# Redesigning a minibinder against a Fusarium hydrophobin

The target is a hydrophobin from Fusarium.

Target sequence: MKGLAALAPFLSVVAAIDAYLYITPDCRVTGPGGGFGSYMRCNNMRPNTCCGVDTTESPFQSIALQGIQDGFPAFLIGYRGGNCTERVARDSGHGSFKVCIPYFGISYTGCDWNPGVYKRDSLGEKVGCQRPDVLVLPDGTEYELSGLSNESFQEILDISALATGSSDIPDKFRVL

Starting binder sequence: MDKIDFSKNQTFKFKSKEDLIKKAREVKSQLEEAGIDYFIEIKGNTVYIEDPEGRKVELILDKN

A model of the two together, with the target as the first chain:
């Protein structure tokens, strides 16, 4: 009976590409100088979908993709100006499970990825934006961000710029 | 610190990634002071900082 083949592929685990917005300059929870900072993560990033925040000023100094399968081209693009408004950086290299664009003096408001070689401009590719799903603090505590009002999201975004552990986060935010 | 001449392409080589990134920030700052739009492209061990007219600064990590 065939129908099982269609079911099996859909049940197979396909590695998802997640996008990361880091407070630190080097895509780490702890930096080379012993500093540390939170990051926010967008899970299961479709290509050309923006992972971002709708504020023109942002605490994020570096951006990353993780979950890139061997041989899969994933070109990371960084933006400023709120969500994915102004393209400011791209990593055209690949071949690593993780790709990081570090701090070049640019505070990123968003990032996306695509599987092809891009010119600076991409025509008619806008799929949309998603806000980060998860906040991860330096102590490893994770918070659910999906479903927050704009006000609550902005509140936890502002706090996360300086937070080091769960004691810094108001109790109304849901720990995962 | 020498001003970058954005009327032509320029190439710099570095033995450390940290020094390369530091120079990239200096170039970005000079472009911003001059009111010149820019885009940063990373290709392996090379970082390009380009303006809209295609002029660029090339920063190469040469770890030998």

All structures and outcomes here are computed predictions, and none has been tested in an experiment.

## K28R

K28, on the binder's first helix, lies against the target's loop residues F104, G105 and I106. Does K28R undermine what the starting design already does well?

No, it is predicted to build on it, and this becomes the working design. R28 still touches G105 and I106 and adds a hydrogen bond to the backbone of F104. That bond, made by a side chain long enough to lie along the loop, probably outweighs the nearby positive charge of target R80.

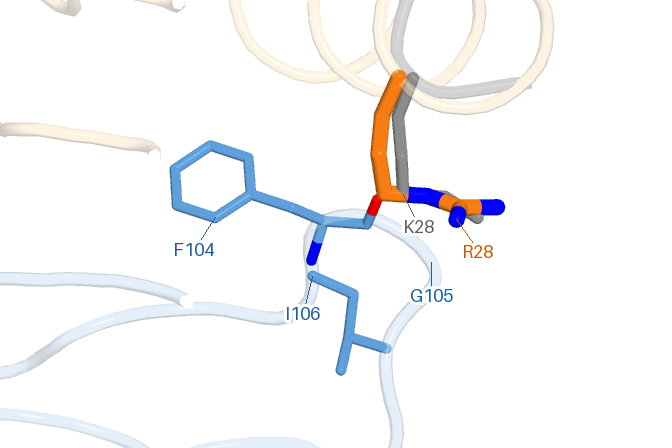
K28R is shown with the old side chain in gray, the new one in orange, and target F104, G105 and I106 in blue. Only one of the repeated predictions is pictured each time, with dashes for its possible hydrogen bonds; the text counts only contacts that most of the models share.

## K43T

K43, on the binder's second strand, touches target S92. Would one expect K43T to bind less well than the working design?

No, comparable binding is expected, and K43 stays. Threonine touches target H94 instead, apparently an even trade.

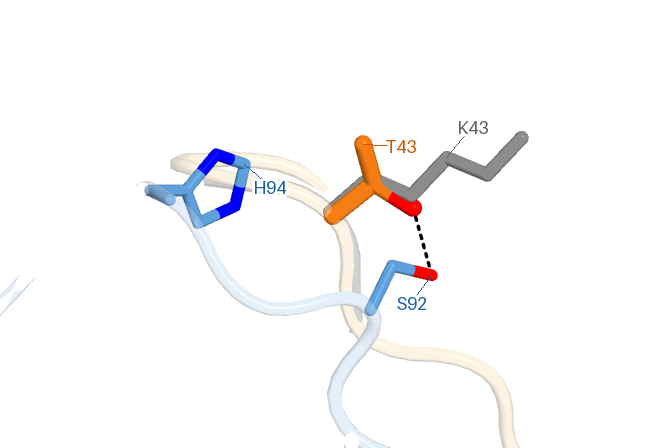
K43T is shown with target S92 and H94.

## R25V+R28F

On the binder's helix, R25 and R28 hydrogen-bond to the target backbone at Y103 and F104, respectively. What is the net effect of R25V+R28F?

A large loss in predicted binding, so both arginines stay. V25 and F28 touch target F104, and F28 also meets I106, but the hydrogen bonds are gone. Nonpolar contact may be a poor substitute here, although this design cannot separate the two replacements.

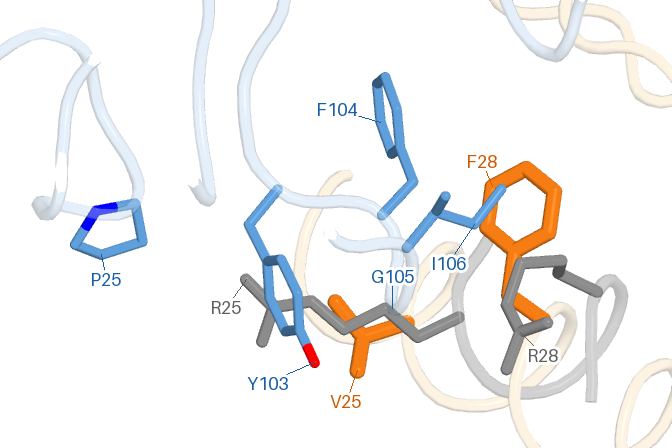
R25V+R28F is shown with target P25 and Y103 through I106.

## R25A

Besides bonding to target Y103, binder R25 rests against target F104. Does predicted binding go down with R25A alone?

No, it is predicted to stay level, and the working design keeps R25. Alanine still touches F104, while the bond to Y103 disappears, as does binder R28's contact with target G105. The bond therefore seems dispensable, which suggests that the preceding loss comes from F28, from valine's branched shape, or from their combination.

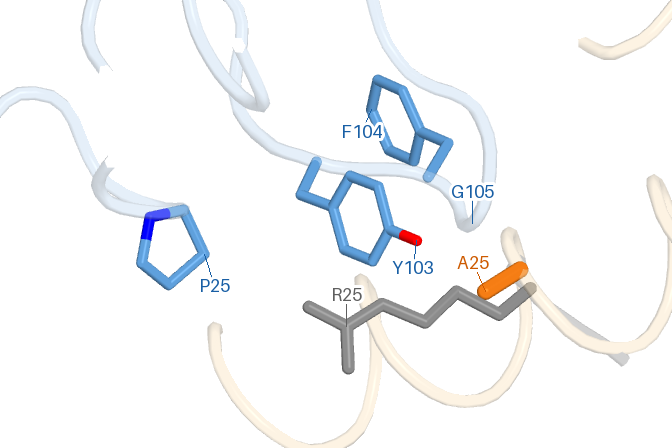
R25A is shown with target P25, Y103, F104 and G105.

## Y38W

Y38, on the binder's second strand, only grazes target R80 and I106. Does Y38W undermine the working design?

No, predicted binding improves, and W38 is carried forward. Tryptophan settles against target V88 and I106, although binder R28 loses touch with target G105. The larger ring probably bridges nonpolar side chains on the target's strand and loop that tyrosine cannot cover together.

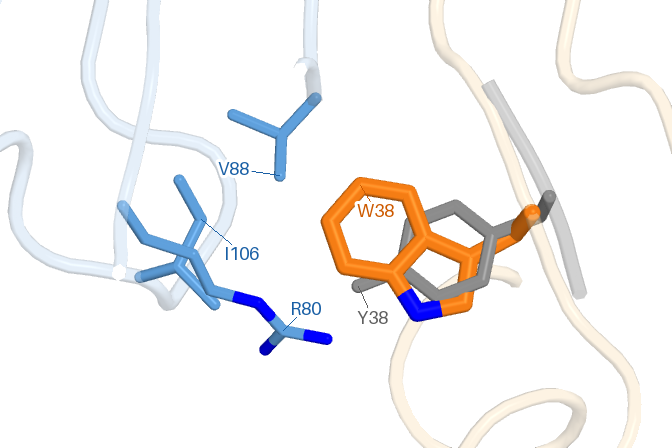
Y38W is shown with target R80, V88 and I106.

## F39W+I40V

On the same binder strand, F39 lies along target R87 through R90. Binder I40 forms backbone hydrogen bonds with target V88 and R90 and touches A89 and F104. Is F39W+I40V expected to bind less well than the working design?

Yes, its predicted binding is much weaker, and the pair is dropped. W39 exchanges target A89 for Y118, V40 keeps the contacts of isoleucine, and binder R25 gains packing against target Y103. The bigger ring may sit awkwardly, or valine may fill its space less well, but neither replacement can be singled out.

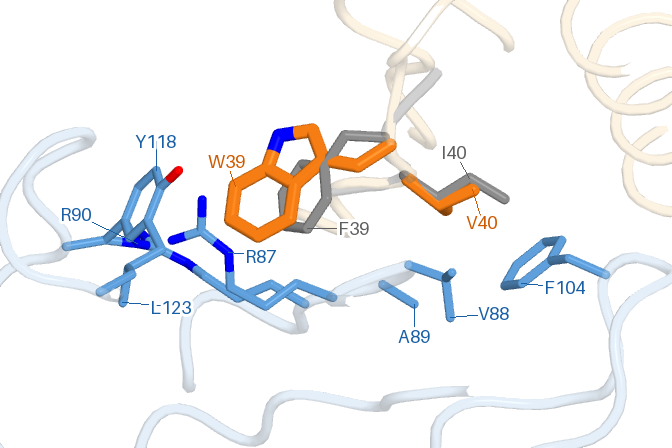
F39W+I40V is shown with target R87 through R90, F104, Y118 and L123.

## F39I

The ring of binder F39 spans target R87, V88, A89 and R90. What is the net effect of F39I, which keeps the position nonpolar?

A net loss in modelled binding, so F39 stays. Isoleucine reaches only R87 and V88, and new packing between binder E41 and target R90 does not compensate. Shape and reach along the target's strand seem to matter beyond nonpolar character.

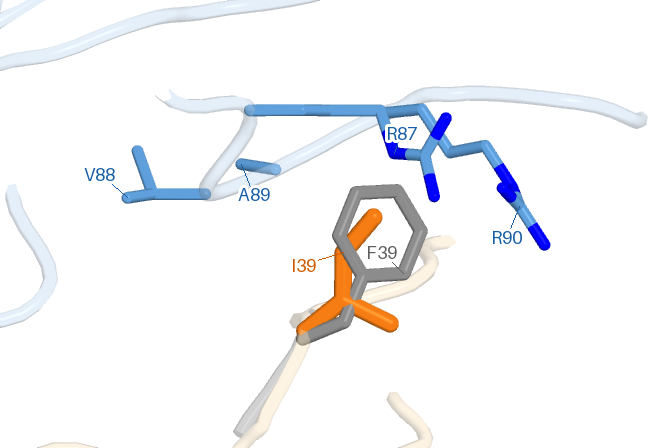
F39I is shown with target R87 through R90.

## L31A+D51T

Neither L31, on the binder's first helix, nor D51, on its third strand, has a lasting contact with the target. Does computed binding go down after L31A+D51T?

No, it is predicted to go up, and both replacements join the working design. Neither new residue holds a contact with the target, though binder E41 now packs against target R90. The contacts do not really explain the gain. A subtle adjustment of the binder's own fold is possible, and either replacement or both could be responsible.

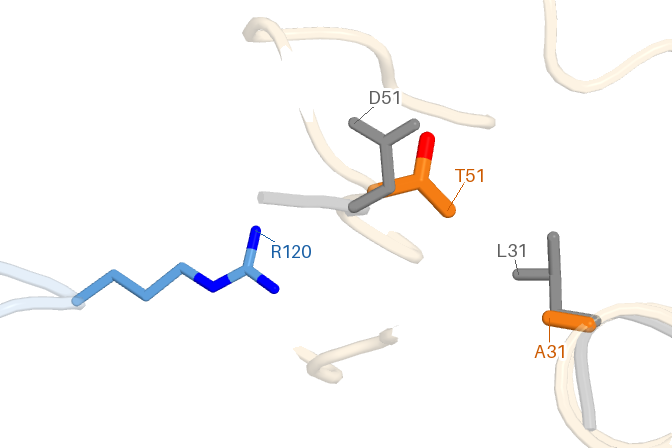
L31A+D51T is shown with target R120.

## F39R+I42R

Binder F39 covers target R87 through R90. Further along the strand, binder I42 pairs its backbone with target R90 and S92 and touches D91, I101 and F104. Does F39R+I42R undermine this arrangement?

Yes, predicted binding falls sharply, and the pair is discarded. The binder cannot be placed reliably on the target, so there are no new contacts to read. Positive charges near target R87 and R90, or against nonpolar I101 and F104, are plausible causes.

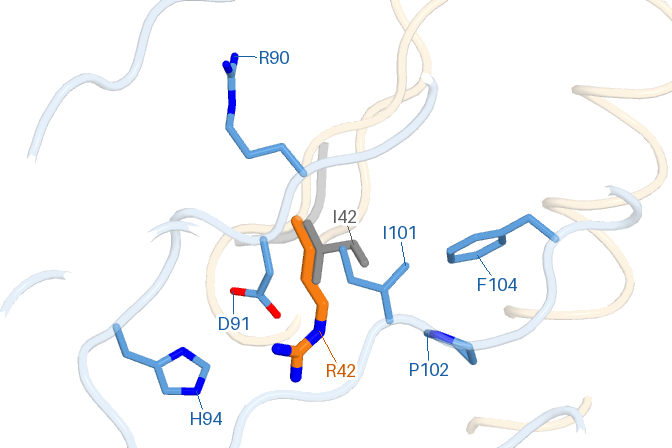
I42R is shown with target R90, D91, I101 and F104, with the variant overlaid on the working design's pose.

## F39V+E50W

Binder F39 lies along the target's strand, whereas E50, on the binder's third strand, has no stable partner on the target. Would one expect F39V+E50W to bind less well?

Yes, it is expected to bind more weakly, and neither replacement is kept. V39 only brushes target R87, V88 and A89, and W50 finds no lasting contact. Lost coverage at position 39 would agree with F39I, although W50 may contribute.

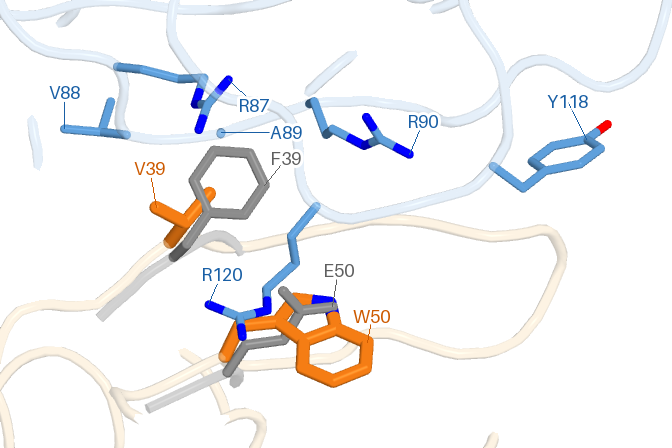
F39V+E50W is shown with target R87 through R90, Y118 and R120.

## E32R

E32, on the binder's helix, forms a salt bridge with target R80. What is the net effect of reversing its charge with E32R?

A large predicted loss, so E32 remains. R32 has no stable contact with the target, and binder W38 loses touch with target V88. The replacement removes an attraction and adds positive charge where binder R28 is already close to target R80, which probably unsettles the neighboring packing too.

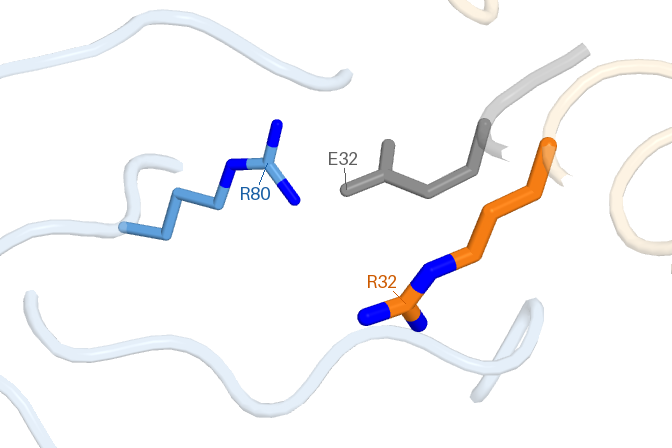
E32R is shown with target R80.

## F39I alongside A31 and T51

With A31 and T51 now in the binder, F39 still spans target R87 through R90. Does modelled binding go down with F39I in this setting?

Yes, it goes down in the prediction, and F39 is retained. Isoleucine again touches R87 and V88 but misses A89 and R90, so the preference for the ring appears to survive the changes elsewhere.

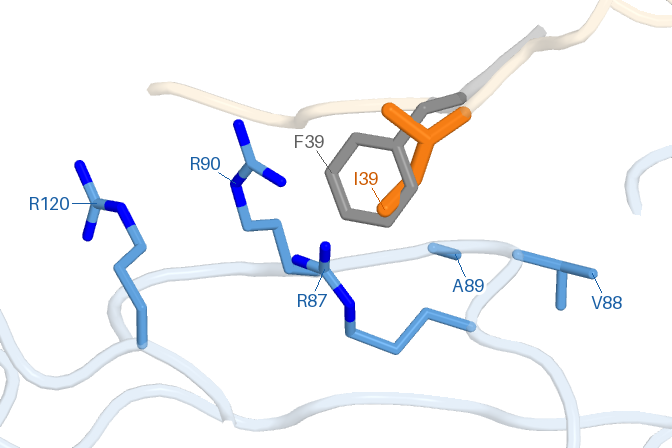
F39I is shown with target R87 through R90 and R120.

## E50F

Binder E50 makes no persistent contact with the target. Does E50F, which trades its charge for an aromatic ring, undermine the working design?

No, it keeps pace in predicted binding, and E50 stays. Phenylalanine finds no steady partner either, and binder E41 loses its packing against target R90. This tolerance of a ring at position 50 makes valine the likelier cause of the loss with F39V+E50W.

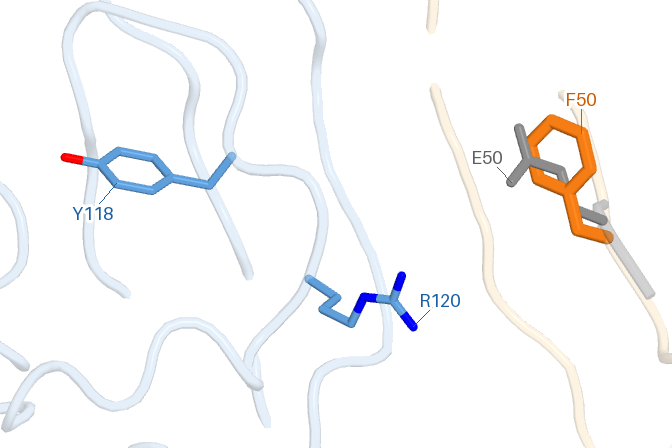
E50F is shown with target Y118 and R120.

## I42L

Binder I42 bonds through its backbone to target R90 and S92 and nestles against D91, I101 and F104. Is I42L expected to bind less well than the working design?

No, similar binding is predicted, and I42 is left in place. Leucine preserves these contacts and adds a hydrogen bond from its backbone to S92, with no evident benefit. The site seems to accept different branching in a nonpolar side chain of the same size.

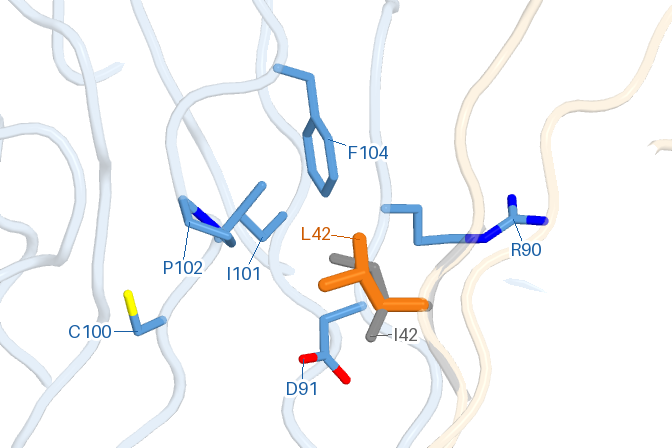
I42L is shown with target R90, D91, I101 and F104.

## A24V+F39I

A24, on the binder's helix, sits against target F104, while binder F39 covers target R87 through R90. What is the net effect of A24V+F39I?

A large loss in computed binding, and the pair is set aside. I39 reaches only R87 and V88. V24 still touches F104, but V47, on the binder's third strand, no longer does. Since F39I alone costs less, valine probably adds to the loss, perhaps by nudging F104 out of its seat.

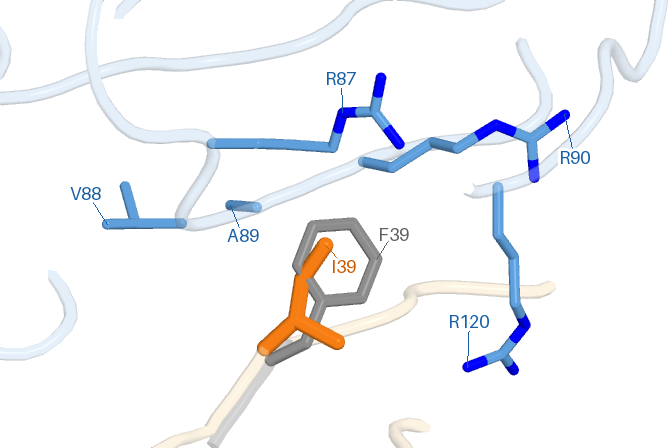
The F39I replacement of this pair is shown with target R87 through R90 and R120.

## A24Y

Binder A24 meets target F104 with just a methyl group for a side chain. Does computed binding go down when A24Y puts an aromatic ring there?

Yes, it is predicted to drop steeply, so A24 stays. No dependable bound arrangement emerges, leaving the new contacts unknown. Together with the design containing A24V, this suggests that alanine is useful because it leaves room for F104.

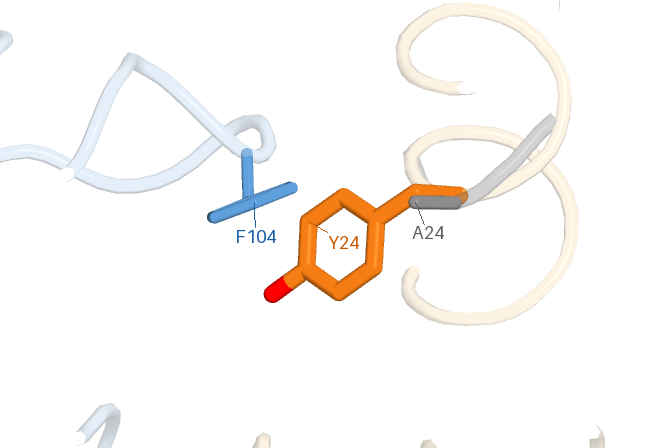
A24Y is shown with target F104, with the variant overlaid on the working design's pose.

## W38Y

Binder W38 rests on target V88 and I106. Does W38Y, a return to the starting residue, undermine the working design?

Yes, modelled binding weakens, and W38 is kept. Tyrosine touches I106 but not V88. This mirrors Y38W and supports the idea that the larger ring helps by reaching both.

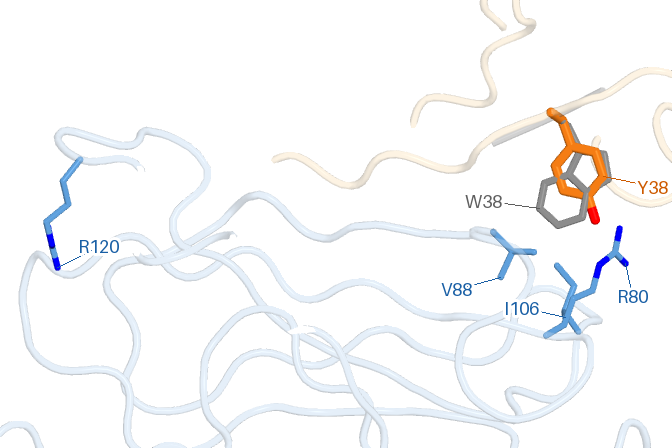
W38Y is shown with target R80, V88, I106 and R120.

## K43M

In the present working design, binder K43 only skims target S92 and G93. Would one expect K43M to bind less well?

No, about the same binding is expected, and K43 remains. Methionine makes only glancing contact with S92. With lysine, threonine and methionine performing alike, this side chain probably contributes little to the interface.

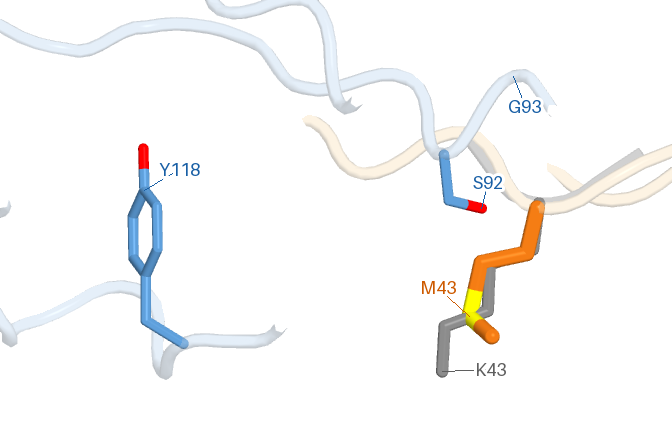
K43M is shown with target S92, G93 and Y118.

## R28N

Binder R28 hydrogen-bonds to the backbone of target F104 and lies against F104 and I106, close to the like charge of target R80. What is the net effect of R28N, with its shorter, neutral side chain?

A net loss in predicted binding, so R28 stays. Asparagine keeps the hydrogen bond but gives up the packing. Binder I21 also loses target F104, while binder R25 gains packing against target Y103. The bond alone seems insufficient: lysine offers packing and asparagine a bond, and arginine probably does best because it offers both.

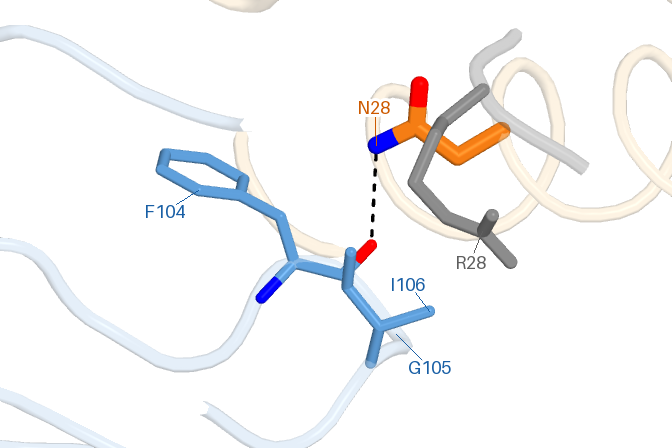
R28N is shown with target F104, G105 and I106.

## The final design and what the target favors

The best design overall carries K28R+L31A+Y38W+D51T. It is predicted to bind far better than the starting design, and its interface is modelled with confidence.

Final binder sequence: MDKIDFSKNQTFKFKSKEDLIKKAREVRSQAEEAGIDWFIEIKGNTVYIETPEGRKVELILDKN

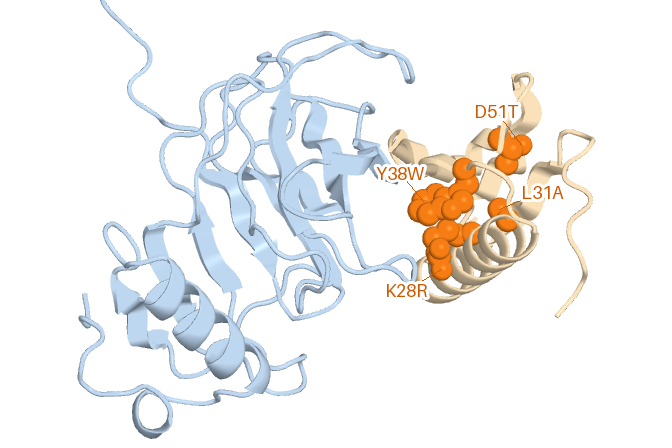
The whole final complex is shown with the target in pale blue, the binder in pale orange, and the side chains that differ from the start as orange spheres.

The predictions favor a binder that pairs a strand with the target's strand and lays a helix against the loop around target F104. Binder I40 and I42 supply the backbone pairing with target V88, R90 and S92. Position 42 suits a medium nonpolar side chain, either isoleucine or leucine. Between them, binder E41 forms a salt bridge with target R90 and a hydrogen bond with S92, although no replacement tests its importance.

On the same strand, the favored aromatic residues are specific to their positions. Tryptophan at binder position 38 reaches both target V88 and I106, while phenylalanine at 39 covers target R87 through R90. Every design that replaces F39 is predicted to bind less well, though only F39I isolates the position.

Target F104 is surrounded by binder I21, A24, R25, R28, I40, I42 and V47. Here the predictions favor a small alanine at 24 and an arginine at 28 that both packs and hydrogen-bonds, with glutamate at 32 facing target R80. Binder positions 25, 43 and 50 tolerate the single replacements tried, and A31 with T51 is favored as a pair for reasons that remain unclear.

The predictions argue against added bulk at binder position 24, a short side chain at 28, a positive charge at 32, a smaller ring at 38, a short branched residue at 39, and arginines at 39 and 42 together.